Scientist: The target is a winged helix-turn-helix domain-containing protein from Roseibium: MVDFAAACKQLRVEVETLKEENRQLRKLLFGDTEIPWDWGLTPTHTAILRCLIAQPEVPYEVIERAIYGDAYQPADMKAVVRTHVRHLRLKLQPRNIEIHNRSGFGYRLDPATRKRLQQDLKSNANKPASEGGFSF

The starting design is an 88-residue minibinder: SEEEEELAKETLELFKEKLEYKMEQMNLRLEILLSMFKTAVGKGGKISRKEMEKIIKDAMNFEKNSIKKVKDRMDEFIKELKEEEKKS

Modelled complex:
């Protein structure tokens, strides 16, 4: 026997719960640090940097997923990632942000740099315009 | 009734959304698990390749069964809707 109203109400709650769980999982995997727009990074470079700030060591596969998600991927995805990281290194050089290779594994930031970015960007990113009443 | 039709349509859409979010969740959890295993192996972790493969396979089977249950419930709902249409 179907109670449409009860089923609908239950499903709404379940869908909203799943959305929030997935949002938290995406934050864990890909990070959610807000990178200032005036750094001049492309969306791809921004996604890579977020991963590097979020995890102490980031496997190649996490970066590949952050860039392309579930969409079609190039046949040599590692080469595409290496090219993006090379260009990102050049853009980050004036800010003293170095990306290190972990051969056979992925990439990482120097721990002191990662900590500095977490402190600095968290301070800037935690004052969104939408919060209006938090102005200093 | 018109209200029942809109409620049935909304319910069906919510089943579809639930399936989509469940599939996304499975993908996210598997990627996180793989990242953890690669990190553990890279640091001389205590988990063998064989143990890692079994944990991944079990997690995949669990998530696949969870998704199948949602799909089966949605199919039952559709069947009940068609039976109600025939009676009216």
């Amino acid at each position: 026997m179907v109670d449409f109203a009860a089923a609908c109400k239950q499903l709404r709650v379940e869908v909203e719960t799943l959305k929030e769980e997935n949002r938290q999982l995406r934050k864990l995997l890909f990070g959610d640090t807000e990178i200032p727009w005036d750094w001049g990074l492309t969306p791809t470079h921004t996604a890579i940097l977020r991963c590097l700030i979020a995890q102490p060591e980031v496997p190649y596969e996490v970066i590949e997923r952050a860039i392309y998600g579930d969409a079609y991927q190039p046949a040599d995805m590692k080469a595409v990632v290496r090219t993006h990281v090379r260009h990102l290194r050049l853009k980050l050089q004036p800010r003293n942000i170095e990306i290190h290779n972990r051969s056979g594994f992925g990439y990482r930031l120097d721990p002191a740099t990662r900590k500095r970015l977490q402190q600095d960007l968290k301070s800037n990113a935690n004052k969104p315009a939408s919060e209006g009443g938090f102005s200093f | 009734s018109e209200e029942e039709e809109e409620l049935a349509k909304e319910t069906l859409e919510l089943f579809k959304e639930k399936l989509e979010y469940k599939m996304e969740q499975m993908n996210l959890r598997l990627e996180i698990l793989l990242s953890m295993f690669k990190t553990a192996v890279g640091k001389g972790g205590k988990i063998s390749r064989k143990e890692m493969e079994k944990i991944i396979k079990d997690a995949m089977n669990f998530e696949k069964n969870s998704i199948k249950k949602v799909k089966d419930r949605m199919d039952e709902f559709i069947k009940e809707l068609k039976e109600e249409e025939k009676k009216s």

Where does it sit?

Colleague: Its first helix runs along the target's helical stretch from Phe4 to Leu29 and reaches Glu61, Arg65 and Phe105. Its second helix touches target Val2 and Phe4. Every structure and outcome here is a prediction, with no measurement behind it.

Scientist: Taking the best design so far as the baseline, does Tyr21Arg + Lys22Gly + Glu24Lys + Arg29Gln in the binder raise, lower or preserve binding?

Colleague: It lowers predicted binding sharply, and no reliable pose emerges. The original residues contact target Val15, Leu18, Lys19, Asn22, Leu25 and Arg26. Placing positive charges near target Lys19 and Arg26, and glycine within a helix, could each contribute.

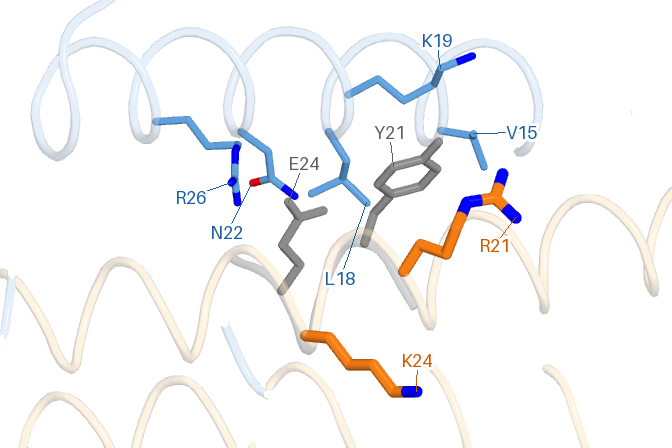
Tyr21Arg and Glu24Lys laid onto the earlier pose near target Val15, Leu18, Lys19, Asn22 and Arg26, with old side chains gray, new ones orange and target residues blue. Dashes in these pictures mark polar contacts in a single prediction; the discussion ignores those that don't recur across predictions.

Scientist: Is binding preserved, improved or reduced following Glu10Tyr + Leu81Tyr?

Colleague: Preserved, in the model. Tyr10 lies against target Cys8 and Arg12 without glutamate's salt bridge, which therefore seems dispensable. Tyr81 only grazes target Phe4, where leucine packed. The baseline stays.

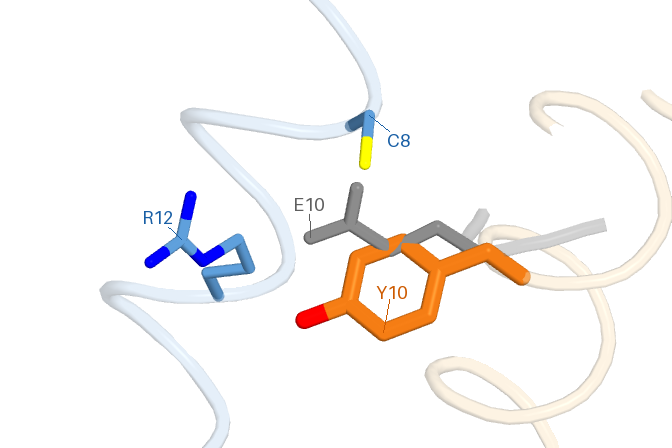
Glu10Tyr beside target Cys8 and Arg12.

Scientist: Is Leu14Ile + Glu24Asp + Lys43Gln + Glu80Arg an improvement?

Colleague: No, it's predicted to be on par, so it isn't kept. Ile14 holds target Leu11 and Arg12 but loses Cys8. Asp24 still pairs with target Arg26, but leaves Asn22 and nears the like-charged Asp70. Arg80 lets go of target Val2, and position 43 has no lasting contact either way.

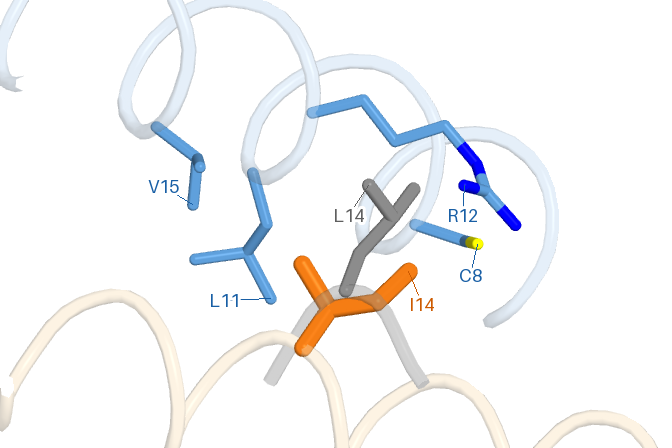
Leu14Ile among target Cys8, Leu11, Arg12 and Val15.

Scientist: How would you classify the effect of Tyr21Leu + Met36Glu + Lys38Ala + Gly45Lys?

Colleague: Predicted binding increases, and this becomes the baseline. Leu21 keeps tyrosine's packing on target Val15, Leu18 and Lys19, and the backbone hydrogen bond to Asn22. Ala38 trades target Phe105 and a Glu61 salt bridge for contact with Glu57, while positions 36 and 45 make no stable contact. Binder Glu17 gains a salt bridge to target Lys19, and binder Thr39 reaches target Pro56. No single substitution can take the credit.

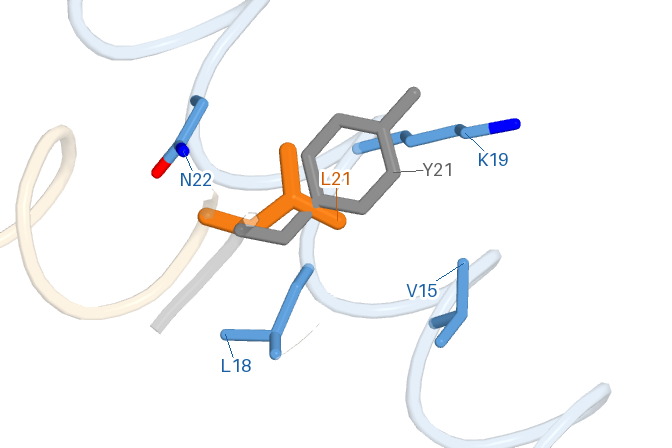
Tyr21Leu against target Val15, Leu18, Lys19 and Asn22.

Scientist: What does Leu7Asp + Ile32Val do to binding?

Colleague: It raises it in the prediction, and both carry forward. Asp7 stays on target Phe4 and Ala5 but loses Cys8. Val32 stays on target Leu28 and Leu29 but loses Leu25, while binder Leu28 gains target Leu29. A smaller residue at 32 may let the helices settle together, though the contacts don't clearly explain the gain.

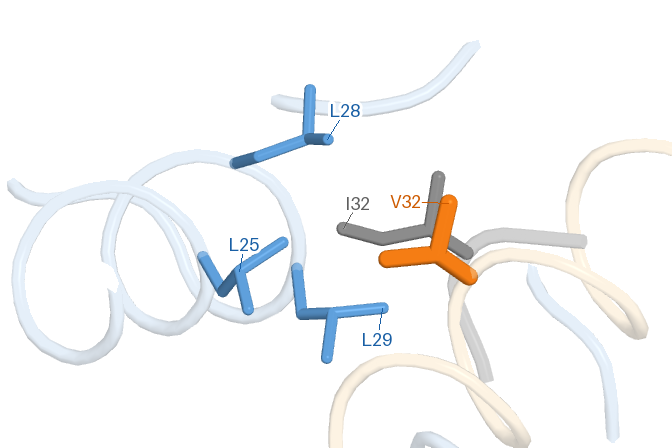
Ile32Val near target Leu25, Leu28 and Leu29.

Scientist: Is binding preserved, improved or reduced with Lys18Val + Lys68Gln?

Colleague: It's expected to be preserved, leaving the baseline unchanged. Lys18 bridged to target Glu14 and packed on Leu18, whereas valine just brushes that area. Position 68 stays off the interface. The lysine's salt bridge appears expendable.

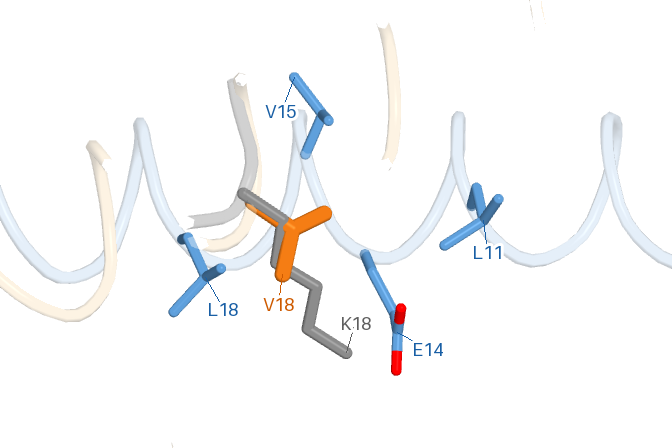
Lys18Val facing target Leu11, Glu14, Val15 and Leu18.

Scientist: Does Glu4Trp + Arg73Leu improve on the baseline?

Colleague: No, it's a large predicted step backward. Trp4 packs on target Phe4, which glutamate hardly reached, but binder Phe77 loses that ring. Leu73 gives up arginine's salt bridge to target Glu14. Either the lost bridge or crowding around target Phe4 could be responsible.

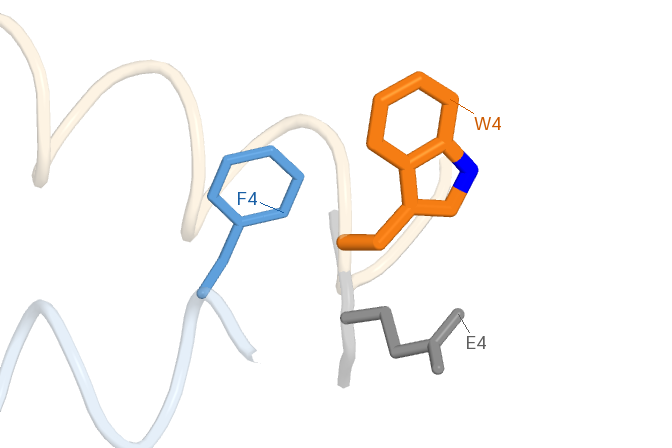
Glu4Trp beside target Phe4.

Scientist: Is binding increased, decreased or unchanged by Lys18Val + Leu81Ala?

Colleague: Unchanged, as computed, so neither is adopted. Val18 keeps contact with target Leu18 without the Glu14 bridge. Ala81 still touches target Phe4, and binder Phe77 gains target Val2, suggesting that position 81 needs little bulk.

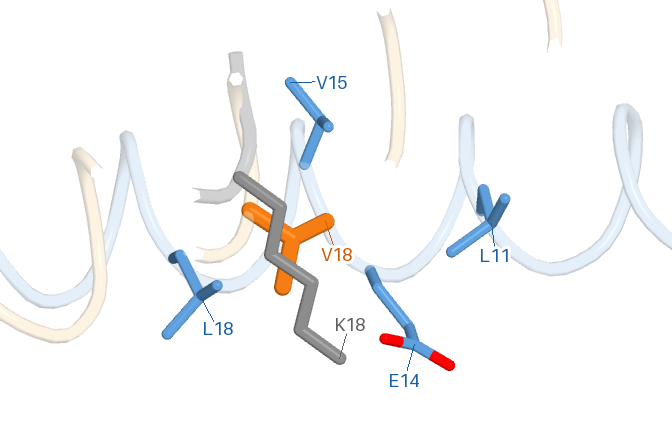
Lys18Val near target Leu11, Glu14, Val15 and Leu18.

Scientist: Does Asp7Asn + Thr11Ser + Leu14Ile + Glu84Leu raise, lower or preserve binding?

Colleague: It greatly lowers modelled binding. Asn7 keeps aspartate's contacts, Ser11 touches as lightly as threonine, Ile14 swaps target Val15 for Cys8, and Leu84 loses a faint contact with the target's N-terminus. Elsewhere, binder Arg73 loses target Glu14, and binder Glu24 nears target Asp70. Ile14 was tolerated earlier, so the cause may lie in the combination.

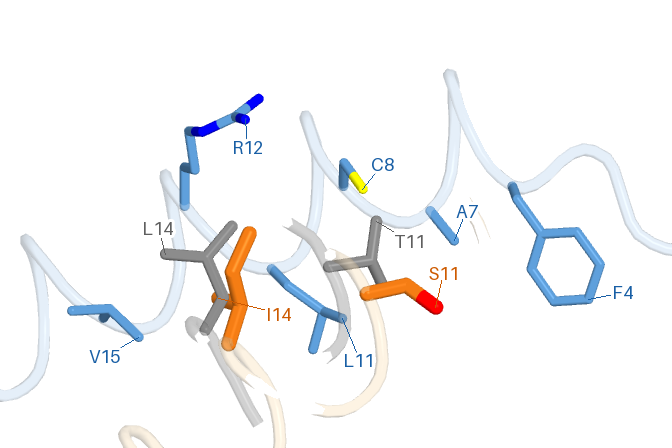
Leu14Ile and Thr11Ser along target Phe4, Ala7, Cys8, Leu11, Arg12 and Val15.

Scientist: How does binding fare following Lys18Val + Glu31Leu?

Colleague: It's predicted to improve, making this the baseline. Val18 again drops the bridge to target Glu14. Leu31 loses glutamate's salt bridge to target Arg65 but still packs on it and Leu29, adding Glu61 and Val62. Since Lys18Val was neutral with other partners, Leu31 is the likelier cause, perhaps because this partly hydrophobic patch favors a nonpolar side chain.

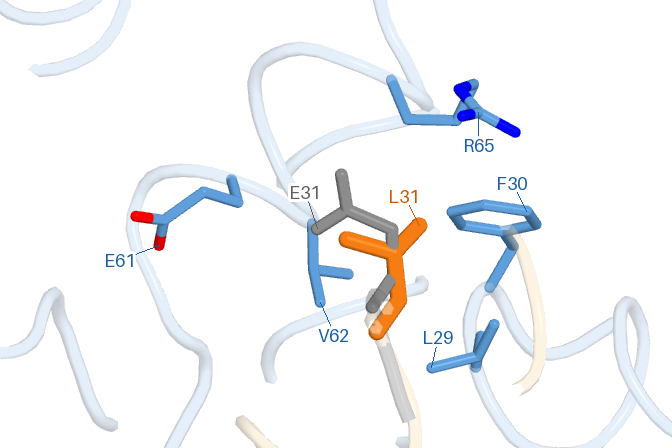
Glu31Leu among target Leu29, Phe30, Glu61, Val62 and Arg65.

Scientist: Is Glu17Lys + Arg29Lys + Arg73Leu + Glu80Pro an improvement?

Colleague: No, it's a major step backward in the predictions. Lys17 keeps target Val15 but forfeits the Lys19 salt bridge, while Lys29 retains target Leu25. Leu73 loses target Glu14, Pro80 loses target Val2, and binder Phe77 comes off target Val2 and Phe4. Proline may distort the second helix, compounding the lost charge pairs.

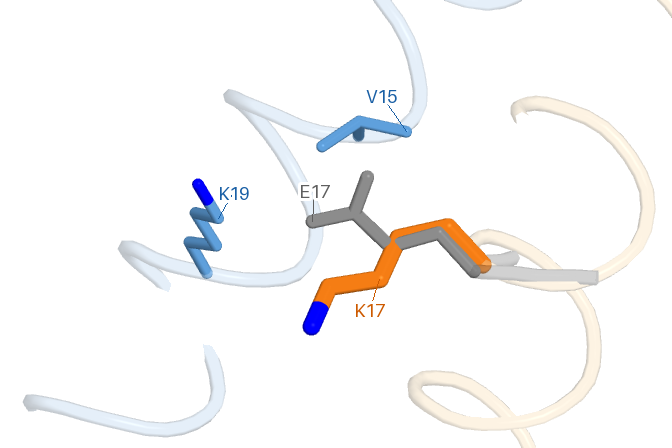
Glu17Lys beside target Val15 and Lys19.

Scientist: How do you classify Leu28Phe + Leu81Phe?

Colleague: Predicted binding is unchanged, and the baseline stands. Phe28 keeps leucine's contacts and adds target Phe30 and Arg65, while Phe81 stays on target Phe4. Binder Ala8, Gln25 and Arg29 lose some packing, which may offset the additions.

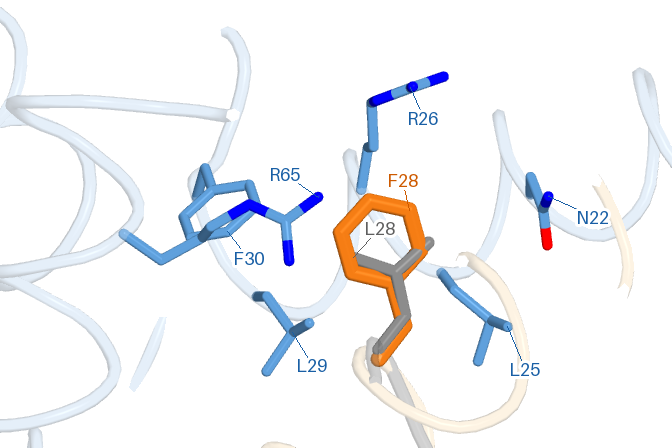
Leu28Phe amid target Asn22, Leu25, Arg26, Leu29, Phe30 and Arg65.

Scientist: Does Gln25Glu + Arg29Ser raise, lower or preserve binding?

Colleague: It lowers computed binding. Gln25 hydrogen-bonded to target Glu21 and Asn22. Glutamate loses those bonds and puts a negative charge beside that same Glu21. Ser29 scarcely reaches target Leu25, where arginine packed. Both changes plausibly cost something.

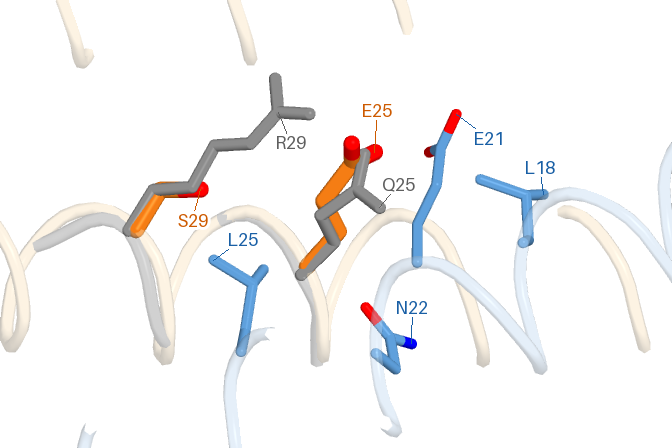
Gln25Glu and Arg29Ser near target Leu18, Glu21, Asn22 and Leu25.

Scientist: Is binding preserved, improved or reduced after Glu24Met + Val41Ala?

Colleague: Preserved, by prediction, so the baseline holds. Met24 exchanges the salt bridge to target Arg26 for light contact with Asn22 and Arg26. Ala41 touches target Phe105 as valine did. Neither the bridge nor the extra bulk seems essential.

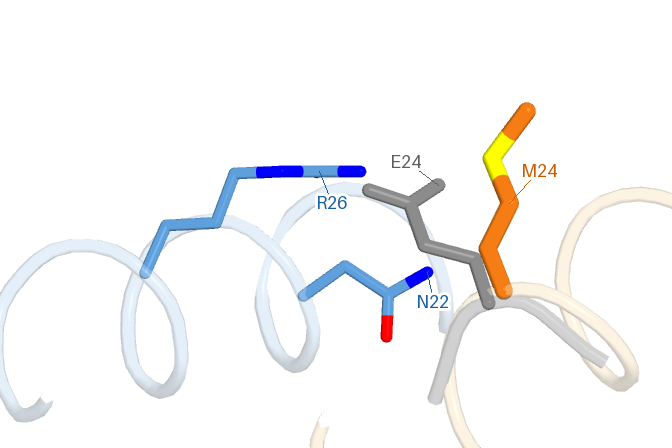
Glu24Met beside target Asn22 and Arg26.

Scientist: Is Glu10Asp + Glu17Gln better than the baseline?

Colleague: No, it's modelled as on par and isn't retained. The salt bridges to target Arg12 and Lys19 both go, leaving Asp10 skimming target Cys8 and Arg12, and Gln17 skimming target Val15. These charge pairs probably add little.

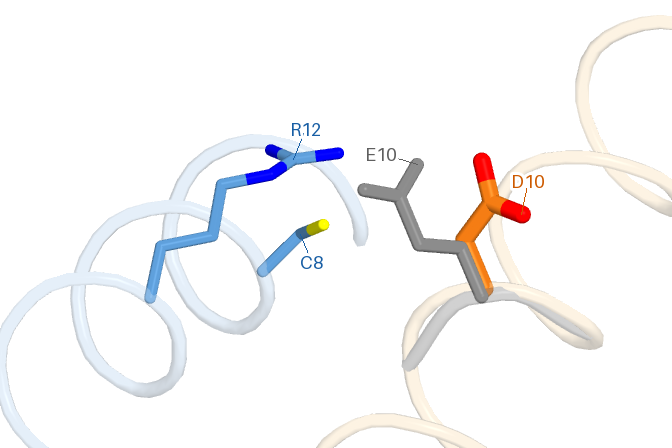
Glu10Asp near target Cys8 and Arg12.

Scientist: Is binding increased, decreased or unchanged with Glu10Asp + Glu24Ile?

Colleague: Unchanged in the model, with the same baseline continuing. Asp10 makes no lasting contact, and Ile24 only brushes its surroundings instead of bridging to target Arg26. Binder Leu28 gains target Phe30. Again, both acidic positions look tolerant.

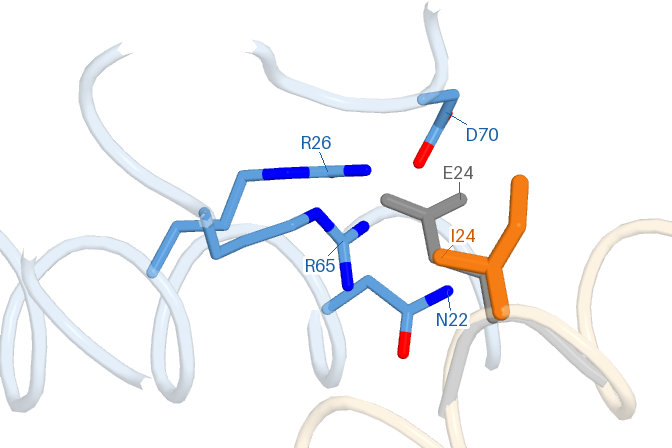
Glu24Ile near target Asn22, Arg26, Arg65 and Asp70.

Scientist: Does Val18Lys + Val32Met raise, lower or preserve binding?

Colleague: It lowers predicted binding steeply. Lys18 regains its salt bridge to target Glu14, while binder Arg73 loses its own. Met32 contacts target Leu28 and Leu29, as valine did. Lys18 coexisted with the Arg73 bridge earlier, so methionine's length is a suspect, but these contacts don't settle it.

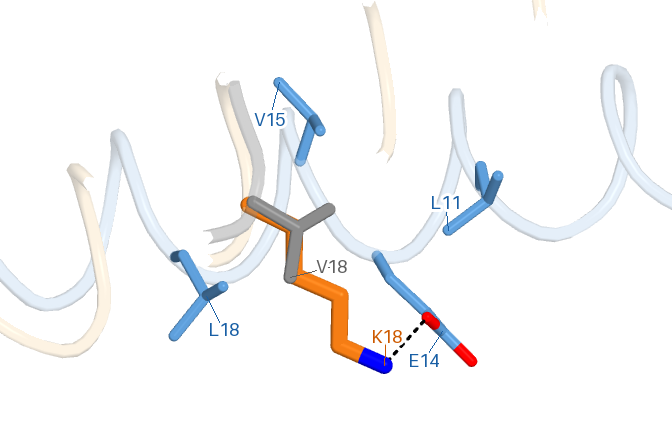
Val18Lys facing target Leu11, Glu14, Val15 and Leu18.

Scientist: Which design comes out best overall?

Colleague: The one carrying Leu7Asp + Lys18Val + Tyr21Leu + Glu31Leu + Ile32Val + Met36Glu + Lys38Ala + Gly45Lys. It's predicted to bind far better than the start, with a confidently modelled interface: SEEEEEDAKETLELFKEVLELKMEQMNLRLLVLLSEFATAVGKGKKISRKEMEKIIKDAMNFEKNSIKKVKDRMDEFIKELKEEEKKS

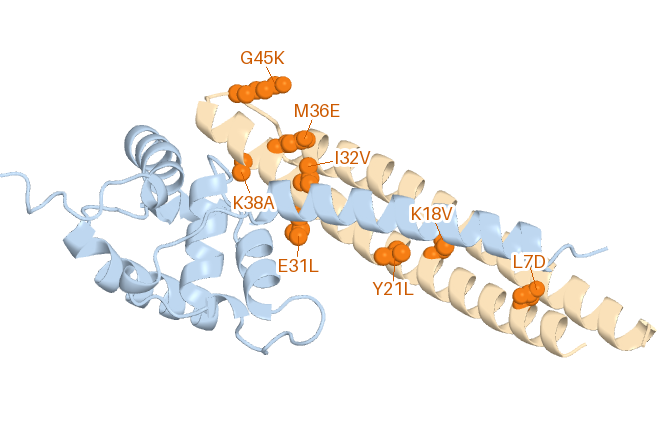
The final complex, with the target pale blue, the binder pale orange and side chains that differ from the start as orange spheres.

Scientist: So what does this target want from a binder?

Colleague: The predictions favor a nonpolar stripe along the binder's first helix. Leu14, Phe15 and Leu21 cover target Leu11, Val15 and Leu18. Binder Leu28, Leu31 and a compact Val32 gather around target Leu29, with Leu31 also reaching target Val62. Between these groups, they favor a neutral hydrogen-bonding Gln25 facing target Glu21 and Asn22, and a long side chain at 29 against target Leu25.

On the second helix, they favor Phe77 on target Phe4 and Arg73 paired with target Glu14. That bridge is missing from every sharply worse variant with a reliable pose, though it is never tested alone. The salt bridges from binder positions 10, 17, 18 and 24 look optional, and position 81 accepts small or aromatic residues.

Judging from combined substitutions, the things to avoid are an acid at 25, positive charges at 17, 21 and 24, glycine or proline within the helices, and extra bulk at 4 or 32.